User: The target is the replication protein A 14 kDa subunit: MDTSGPAAFVNGEILKMFVGRRVRTVVQAQREEGGLLIGQSTDGHQLTIKGASGAPMSHYVEIIGIAEPNQAIRAEVCTDFGENFDPAPFNGLCKLANGQMKDLFL

The starting antibody Fv, with heavy (HC) and light (LC) chains each numbered sequentially, is: VH: QVQLVQSGAEVKKPGASVKVSCKAFGYTFTKYYLHWVRQAPGQGLEWVGWIGIASGVQNYAQKFQGRVTMTRDTSISTAYMELSRLRSDDTAVYYCAREVPIEPFHSYFQYWGQGTMVTVSS VL: DIQMTQSPSSVSASVGDRVTIACRASQSIHYFLNWYQQRPGKAPQLLIYAASKLQSGVPSRFSGSGSGTDFTLTINSLQPEDFATYYCQQDFTFYATFGGGTKLEIK

Backbone model:
């Protein structure tokens, strides 16, 4: 399956604005409940990821997928970044990519 | 009440393209994902892909990457599946099917179109 | 990709019989499994979702069970209208995968 198309960089704060669109985000894995990965976004929101498997707890995982209501993502690609990931620059990237890009091209 | 009505049967030669339509009735078209599933004669069901109607985001099975395009026209509540470079083994009934929004994270198909027979013959 | 294997591929049975159909996933799909009935010449119809939840309007003689990798559809007291092909389908991933189908034939 080819999921290489553009995906908007999002964190927990703005995920709800992208429902139905392909997004890219990073979560820190916290637990699994009933086949759902529960993770914390880089800005501290709880996200629910469906279709993710094998993510070690406390690892940062990049999720490319489709945003759904209630802070959820239907995962297409999951990439394990390990425990050594700095979430703060990612939040800055999310604000820059969505703010400036929308302003310049709308 | 909910109804999906598909375009009629098509006969095509190898190498051609076919575009099947699926018109939606009885629900808010833009709120749901629409899937395409095919069934070759005497064979089982095979998922082709889906399209998010509001955003136009698509996901295709790897087998169809590069040959299938799913689109929609929200002004007439109609979705389309186009399959190019047709081969004889693309002969199948093609169904559109809508996801049910009852629970988060479920993608089951409650409502199906009547099917469109596409025959590819030399 | 997650693969779904159904068994048997066909079964012959009489009206009144109890029939069981198995579906196995290549990896855990928890309870993200659906069952469909397809009568000849018709589109499939949903019977069961979330492994065991009966769709509205489906007769109570149909039941589903299982979780993880192994699932079962059971039909108690088979009726003439139940002679059809049955498919399982996983919805855990963003793509759907169907089992190969089980054709239920009259004996």
């Amino acid at each position: 399956m080819d999921t290489s198309g553009p995906a908007a960089f999002v964190n927990g704060e703005i995920l709800k604005m992208f429902v139905g669109r392909r997004v890219r985000t990073v979560v820190q894995a916290q637990r699994e409940e009933g086949g759902l990965l529960i993770g914390q976004s880089t800005d501290g929101h709880q996200l629910t990821i469906k279709g993710a498997s094998g993510a070690p707890m406390s690892h940062y995982v990049e999720i490319i997928g489709i945003a759904e209501p209630n802070q959820a993502i239907r995962a297409e690609v999951c990439t394990d970044f390990g425990e050594n990931f700095d979430p703060a620059p990612f939040n800055g990237l999310c604000k820059l990519a969505n703010g400036q890009m929308k302003d310049l091209f709308l | 009440q909910v109804q999906l009505v598909q375009s009629g049967a098509e006969v095509k030669k190898p190498g051609a393209s076919v575009k099947v339509s699926c018109k939606a009735f009885g629900y808010t078209f833009t709120k749901y994902y629409l899937h395409w599933v095919r069934q070759a004669p005497g064979q089982g069901l095979e998922w082709v892909g889906w399209i998010g109607i509001a955003s136009g985001v698509q996901n295709y099975a790897q087998k169809f990457q590069g040959r299938v395009t799913m689109t929609r026209d929200t002004s007439i509540s109609t979705a389309y599946m186009e399959l190019s470079r047709l081969r004889s083994d693309d002969t199948a009934v093609y169904y559109c099917a809508r996801e049910v929004p009852i629970e988060p994270f479920h993608s089951y198909f409650q409502y199906w179109g009547q099917g469109t027979m596409v025959t590819v013959s030399s | 990709d997650i693969q779904m294997t159904q068994s048997p591929s066909s079964v012959s049975a009489s009206v009144g019989d109890r029939v069981t159909i198995a579906c196995r996933a290549s990896q855990s799909i928890h309870y993200f499994l659906n069952w469909y009935q397809q009568r000849p010449g018709k589109a499939p119809q949903l019977l069961i979702y979330a492994a065991s939840k009966l769709q509205s309007g489906v007769p109570s003689r149909f039941s589903g069970s299982g979780s993880g990798t192994d699932f079962t559809l059971t039909i108690n007291s088979l009726q003439p209208e139940d002679f059809a092909t049955y498919y399982c389908q996983q919805d855990f991933t963003f793509y759907a995968t169907f089992g190969g189908g089980t054709k239920l034939e009259i004996k």

Expert: Every structure and outcome here is a computed prediction, not a measurement.

User: HC Y33 rests against target R74. How does predicted affinity change with HC Y33K?

Expert: Predicted affinity falls sharply, and no reliable bound structure emerges. Lysine removes an aromatic ring and puts a positive charge beside an arginine, so lost packing and repulsion are both plausible. The starting design remains the template, the best design so far, on which the next is built.

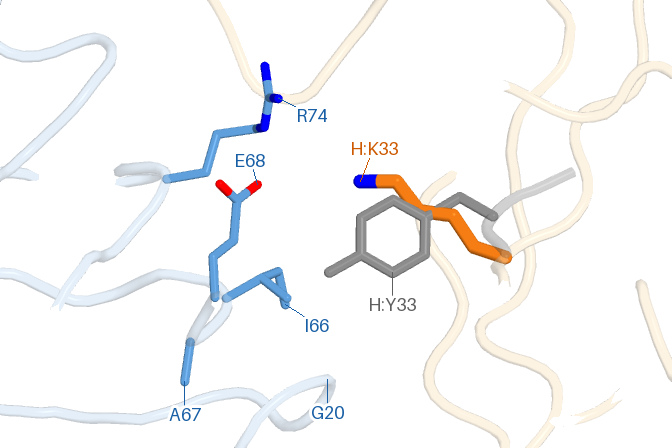
HC Y33K is shown near target I66, E68 and R74, with the old side chain gray, the new one orange and target residues blue. The close-ups each come from a single predicted structure, whose polar contacts are dashed; the description keeps to bonds found in a majority of the models.

User: HC N59 hydrogen-bonds to target E76, HC E99 forms a salt bridge with target R74, HC F105 covers target L36, T48, K50 and A72, and LC Y95 grazes target M1. What is the predicted binding consequence of HC N59M/E99D/F105M with LC Y95E?

Expert: Decline, and a large one, with no dependable pose. Methionine cannot replace the hydrogen bond to target E76, and the shorter aspartate may not reach target R74, but no single substitution can be blamed.

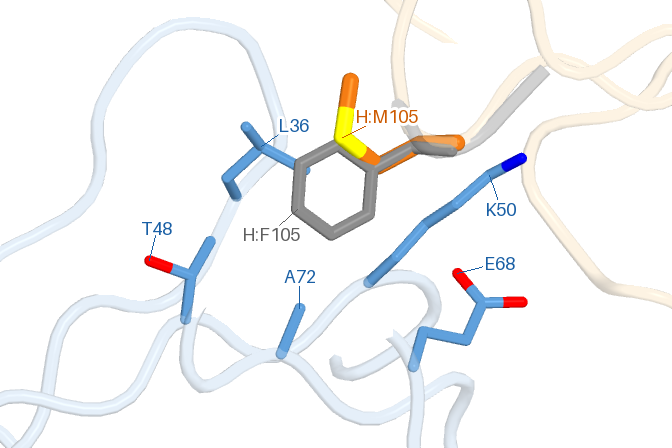
HC F105M is laid onto the template's pose beside target L36, K50 and A72.

User: HC S55 hydrogen-bonds to the target G20 backbone, and LC F32 lies against target K50. What is the net effect of HC S55L/F105L with LC F32Y/Y95L?

Expert: Probably a net loss in predicted binding. HC L55 meets target G20 and R21 without the hydrogen bond, and HC L105 gives up target T48. LC Y32 adds a bond to the target G34 backbone, while LC L95 makes no stable contact. LC H30 and F94 also lose contacts, so the losses may outweigh the gains.

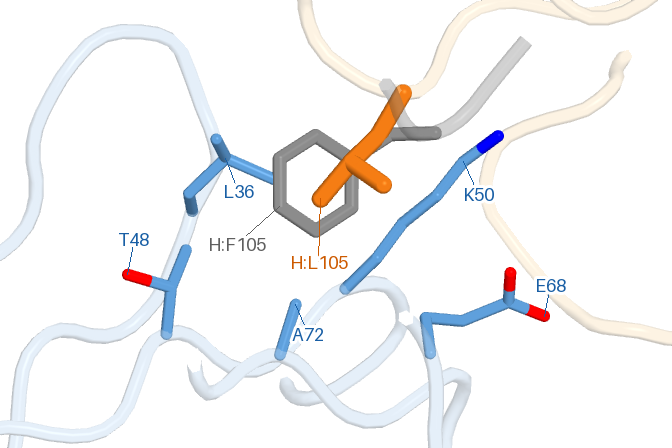
HC F105L is shown with target L36, T48, K50 and A72.

User: HC N59 bonds to target E76, and LC H30 lies over target G34 and G35. Is it true that HC N59E with LC H30S would impair recognition?

Expert: True, predicted recognition is badly impaired, and the pose becomes uncertain. The glutamate likely repels target E76, and serine would cover less of the glycine loop. Either could contribute.

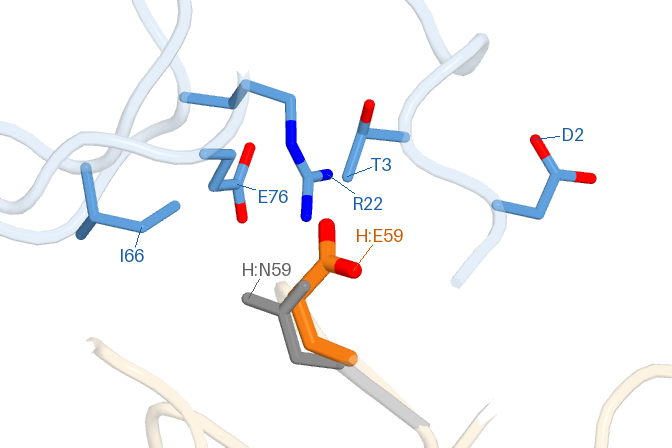
HC N59E is laid onto the template's pose near target R22 and E76.

User: LC F94 contacts target M1, R74 and E76. What's the binding verdict on LC F94A?

Expert: Unfavorable: much weaker predicted binding, with no trustworthy pose. A methyl group presumably cannot fill the space that the ring occupies in this template.

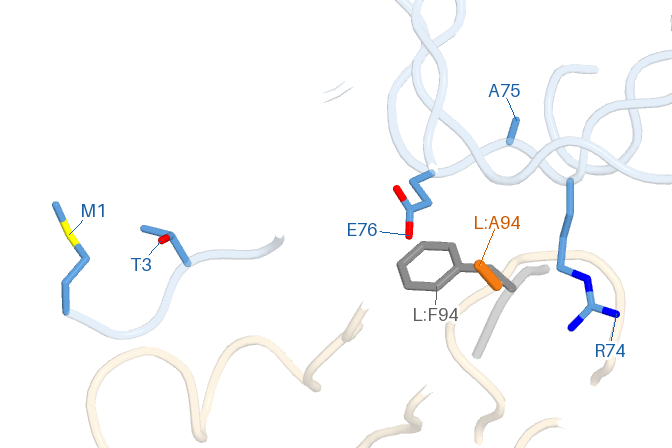
LC F94A is shown with target M1, R74 and E76.

User: HC S55 and N59 bond to target G20 and E76, HC F105 covers the patch around target L36, and LC Q27 has no stable contact. Should I expect HC S55E/N59Q/F105Y with LC Q27N to boost binding?

Expert: No, expect a steep decline. No convincing complex is predicted. Longer side chains at HC 55 and 59 may misalign the hydrogen bonds, and the tyrosine hydroxyl may suit the largely nonpolar patch poorly.

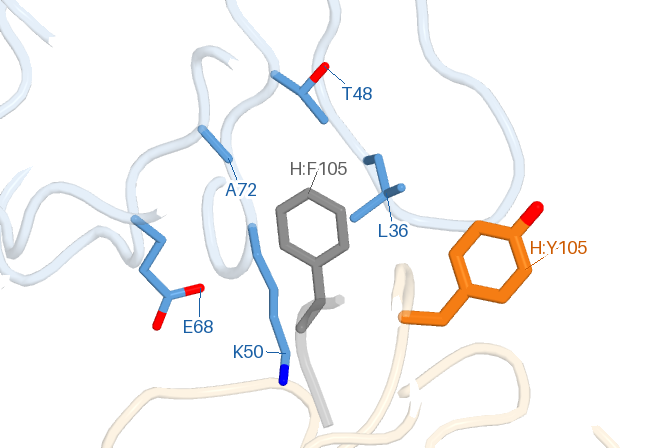
HC F105Y is laid onto the template's pose beside target L36, T48 and A72.

User: HC F105 touches target L36, T48, K50 and A72, and its backbone bonds to that lysine. How does predicted affinity change with HC F105L alone?

Expert: Predicted affinity rises, and this becomes the template. Leucine keeps the backbone bond and trades target T48 for E68. HC Y33 gains target I66 and LC F32 gains target L36, though LC F94 loses target R74. A smaller nonpolar side chain may let its neighbors settle closer. The earlier probable loss with this leucine therefore likely came from the accompanying substitutions.

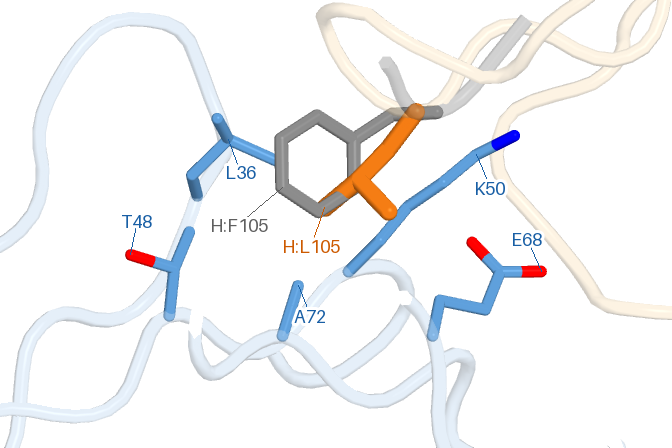
HC F105L is shown with target L36, K50, E68 and A72.

User: HC P104 grazes target L36, and the LC D91 backbone bonds to target K50. What is predicted for binding with HC P104D and LC D91L?

Expert: Improvement. Both join the template. Each position keeps its contact, while LC F94 regains target R74 and HC L105 loses target E68. These contacts do not clearly explain the gain.

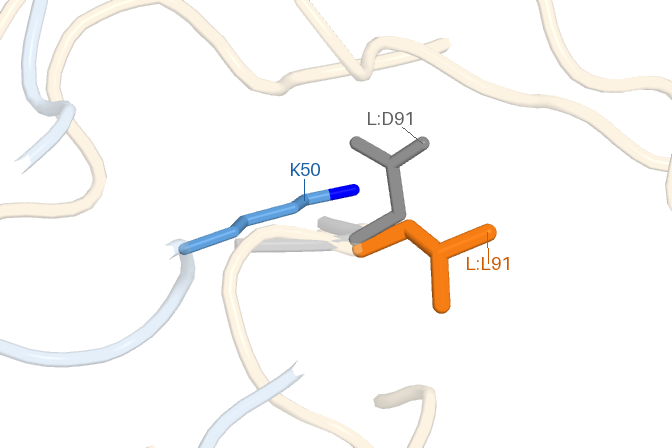
LC D91L is shown beside target K50.

User: LC F92 now lies against target G51 and S53, and LC F94 against target M1, R74 and E76. What is the net effect of LC F92H/F94I?

Expert: A large net loss in modelled binding. LC H92 bonds to the target G35 backbone and keeps G51 but loses S53. LC I94 touches target I66 and E76, while HC V57 loses target I66. The new bond apparently cannot offset the lost packing.

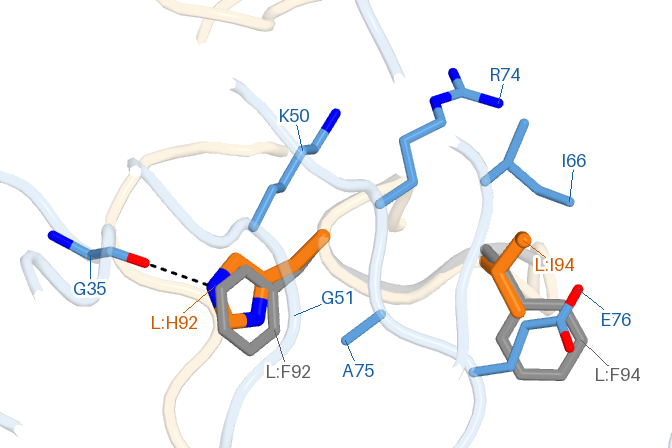
LC F92H/F94I is shown with target G35, G51, I66 and E76.

User: HC A54 has no stable contact, and LC H30 touches target G35. Is it true that HC A54E with LC H30Y would impair recognition?

Expert: Not true; predicted recognition stays about steady, so the template is unchanged. HC E54 still engages nothing. LC Y30 hydrogen-bonds to target E32 and covers G34 and G35, but the extra contacts bring no evident benefit.

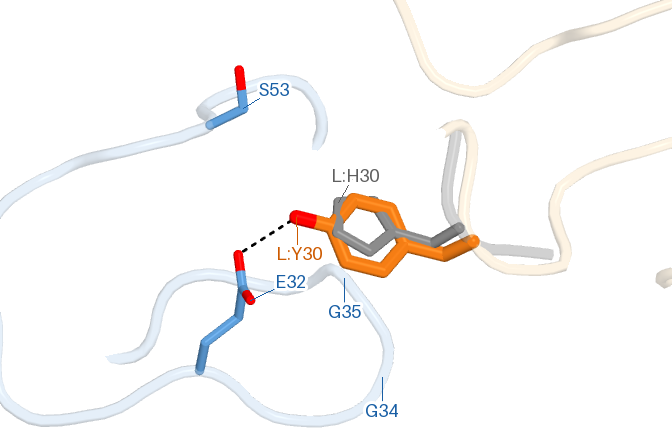
LC H30Y is shown with target E32, G34 and G35.

User: With LC F92 resting on target G51 and S53, what's the verdict on LC F92M?

Expert: Unfavorable: much weaker predicted binding. Methionine only brushes target K50, G51 and R74. Glycine leaves the target's backbone exposed, and a flat ring likely covers it better than a flexible chain does.

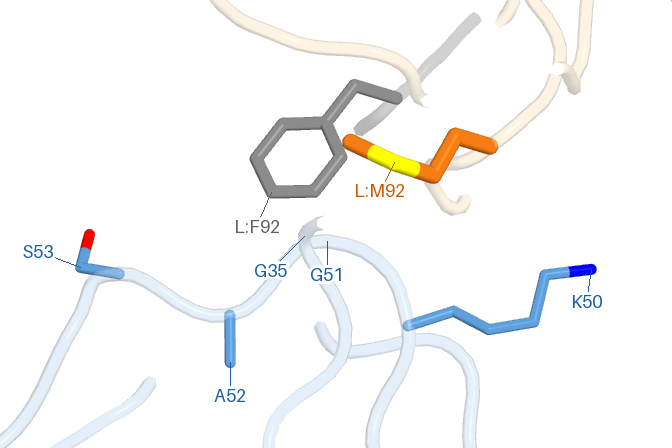
LC F92M is shown with target K50, G51 and S53.

User: HC V57 touches target I66, and the HC Q58 backbone bonds to target R22. HC L105 contacts target L36, K50 and A72, and both its backbone and that of LC L91 bond to target K50. Should I expect a boost from HC V57N/Q58L/L105I with LC L91I?

Expert: No, expect a large decline. HC N57 adds a bond to the target G20 backbone, and HC L58 keeps its bond. However, HC I105 retains only target L36, LC I91 disengages, and LC F32 loses target L36 and K50. The HC D104 backbone takes up target K50 instead. Isoleucine's branching near the backbone may shift these loops.

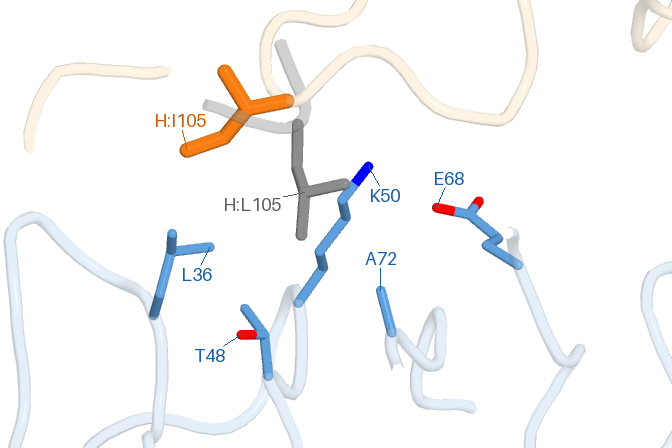
HC L105I is shown with target L36, K50 and A72.

User: HC G52 has no stable contact, LC Y31 touches target G34, LC F92 touches target G51 and S53, and LC F94 touches target M1, R74 and E76. How does predicted affinity change with HC G52I and LC Y31N/F92Y/F94S?

Expert: Predicted affinity rises, and all four enter the template. HC I52 settles against target G20 and I66, as HC V57 leaves the latter. LC Y92 covers target G35, K50, G51 and S53 and hydrogen-bonds to the G35 and S53 backbones. LC H30 also bonds to target S53. LC N31 disengages, and LC S94 keeps only target E76.

The isoleucine and tyrosine are plausible contributors, though neither is isolated. Since alanine at LC 94 fares badly, the serine may be a cost that the others offset.

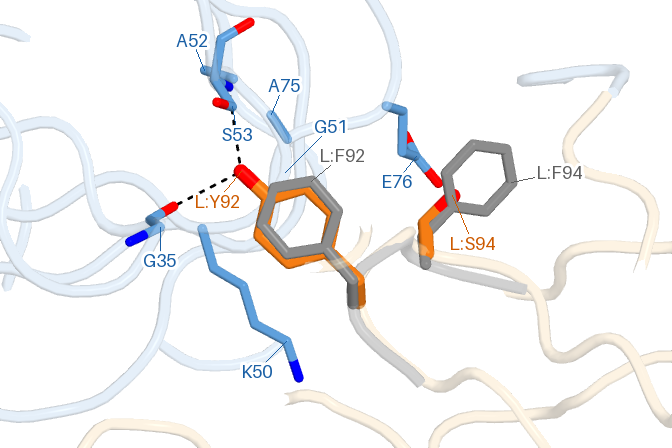
LC F92Y/F94S is shown with target G35, G51, S53 and E76.

User: LC H30 now covers target G34, G35 and S53, bonding to the last. What is the predicted binding consequence of LC H30F?

Expert: None, essentially, and the template stays. Phenylalanine covers the same residues without the hydrogen bond, suggesting that the bond adds little.

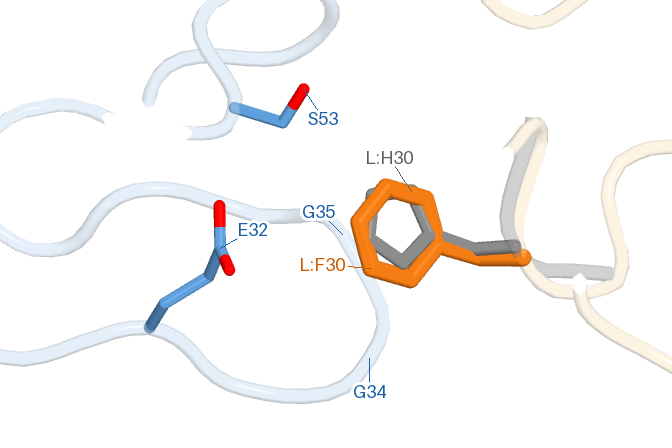
LC H30F is shown with target G34, G35 and S53.

User: Starting from those same histidine contacts, what is the net effect of LC H30Y?

Expert: No appreciable net effect is predicted, so histidine stays. Tyrosine keeps the packing and bonds to target E32 instead of S53. That bond may only repay the cost of displacing water.

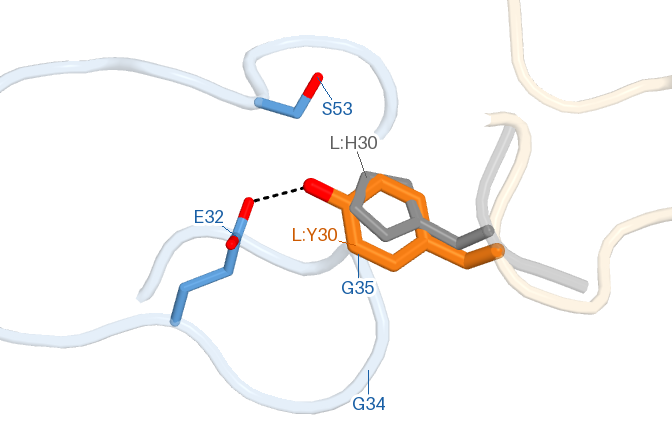
LC H30Y is shown with target E32, G34, G35 and S53.

User: LC F32 lies against target L36 and K50, and LC Y92 bridges the target G35 and S53 backbones. Is it true that LC F32V/Y92L would impair recognition?

Expert: True, predicted recognition is impaired. LC V32 loses contact, and LC L92 touches only target G35 and G51, without hydrogen bonds. HC L105 also loses target L36, A72 and its bond to K50, so the two rings may help position the neighboring heavy-chain loop.

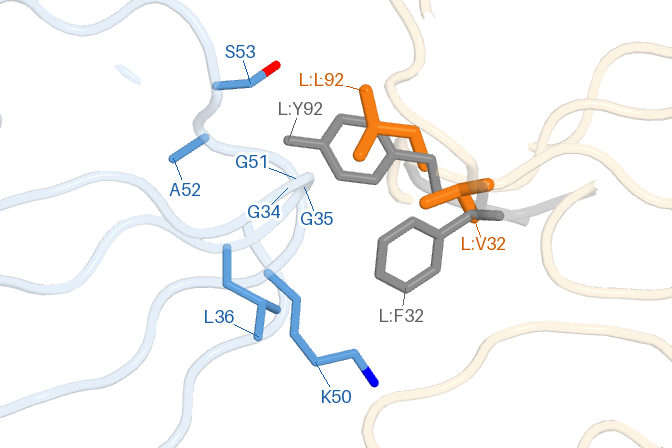
LC F32V/Y92L is shown with target G35, L36, K50 and G51.

User: HC Y32 touches target V19, G20 and P69, while HC Y33 bonds to target E68 and rests on R74. HC L105 contacts target L36, K50 and A72, and LC H30 covers target G34, G35 and S53. What's the verdict on HC Y32H/Y33P/L105G with LC H30F?

Expert: Unfavorable: far weaker predicted binding. HC H32 and P33 disengage, and HC G105 keeps only its backbone bond. LC F30 retains its packing and is neutral alone, so the lost heavy-chain contacts are the likely cause.

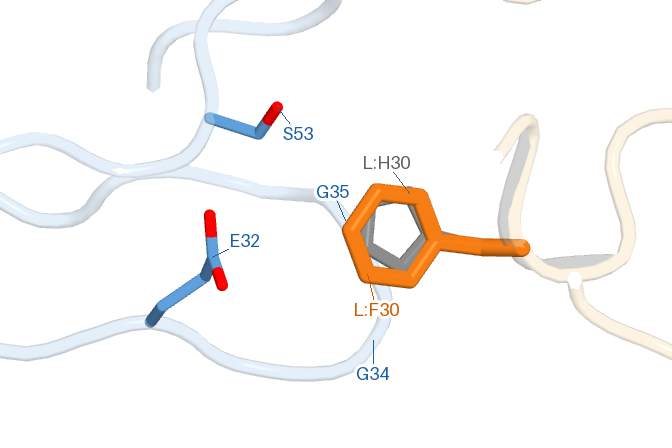
LC H30F is shown near target E32, G34, G35 and S53.

User: LC Y92 covers target G35, K50, G51 and S53 and bonds to the backbone there. Should I expect LC Y92Q to boost binding?

Expert: No, expect a large decline. Glutamine merely skims those residues, and the bonds from HC L105 to target K50 and from LC H30 to target S53 disappear. A polar tip without the ring seems insufficient.

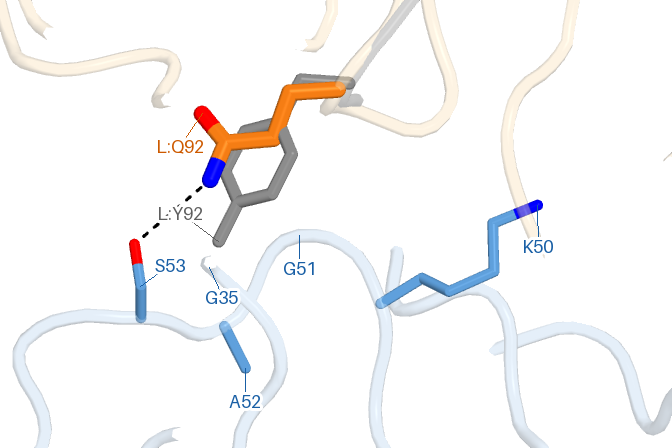
LC Y92Q is shown with target G35, K50, G51 and S53.

User: Which design ranks highest, and what does this target want from a binder?

Expert: The best carries HC G52I/P104D/F105L and LC Y31N/D91L/F92Y/F94S, and is predicted to bind far better than the start: VH: QVQLVQSGAEVKKPGASVKVSCKAFGYTFTKYYLHWVRQAPGQGLEWVGWIIIASGVQNYAQKFQGRVTMTRDTSISTAYMELSRLRSDDTAVYYCAREVPIEDLHSYFQYWGQGTMVTVSS VL: DIQMTQSPSSVSASVGDRVTIACRASQSIHNFLNWYQQRPGKAPQLLIYAASKLQSGVPSRFSGSGSGTDFTLTINSLQPEDFATYYCQQLYTSYATFGGGTKLEIK

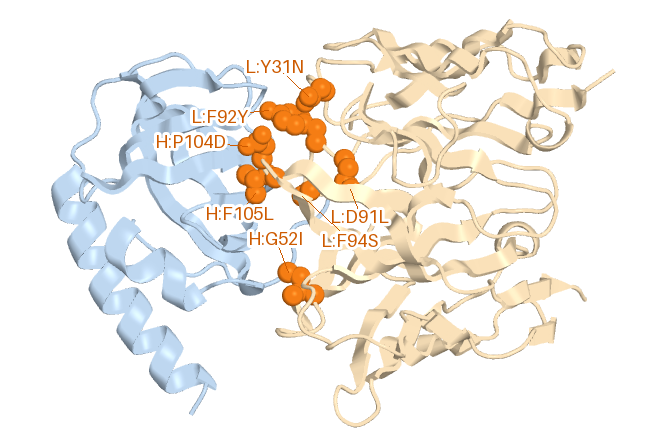
The whole final complex is shown with the target pale blue, the binder pale orange and side chains that differ from the start as orange spheres.

The predictions favor a large aromatic ring at LC 92, where tyrosine both covers the target's G35 and G51 loops and bonds to their backbone. Around target L36 and K50, they favor leucine at HC 105, supported by LC F32 and backbone bonds from HC 105 and LC 91.

Near target R74 and E76, the best design keeps aromatic HC Y33, acidic HC E99 and the neutral amide of HC N59. HC Y32, W50 and I52 supply bulky packing around target G20 and I66. Of these, only HC Y33 is tested alone. LC 30 accepts histidine, phenylalanine or tyrosine about equally.

The predictions argue against lysine at HC 33, methionine or glutamine at LC 92, and alanine alone at LC 94. Combined substitutions also suggest avoiding an acid facing target E76, and isoleucine or glycine at HC 105.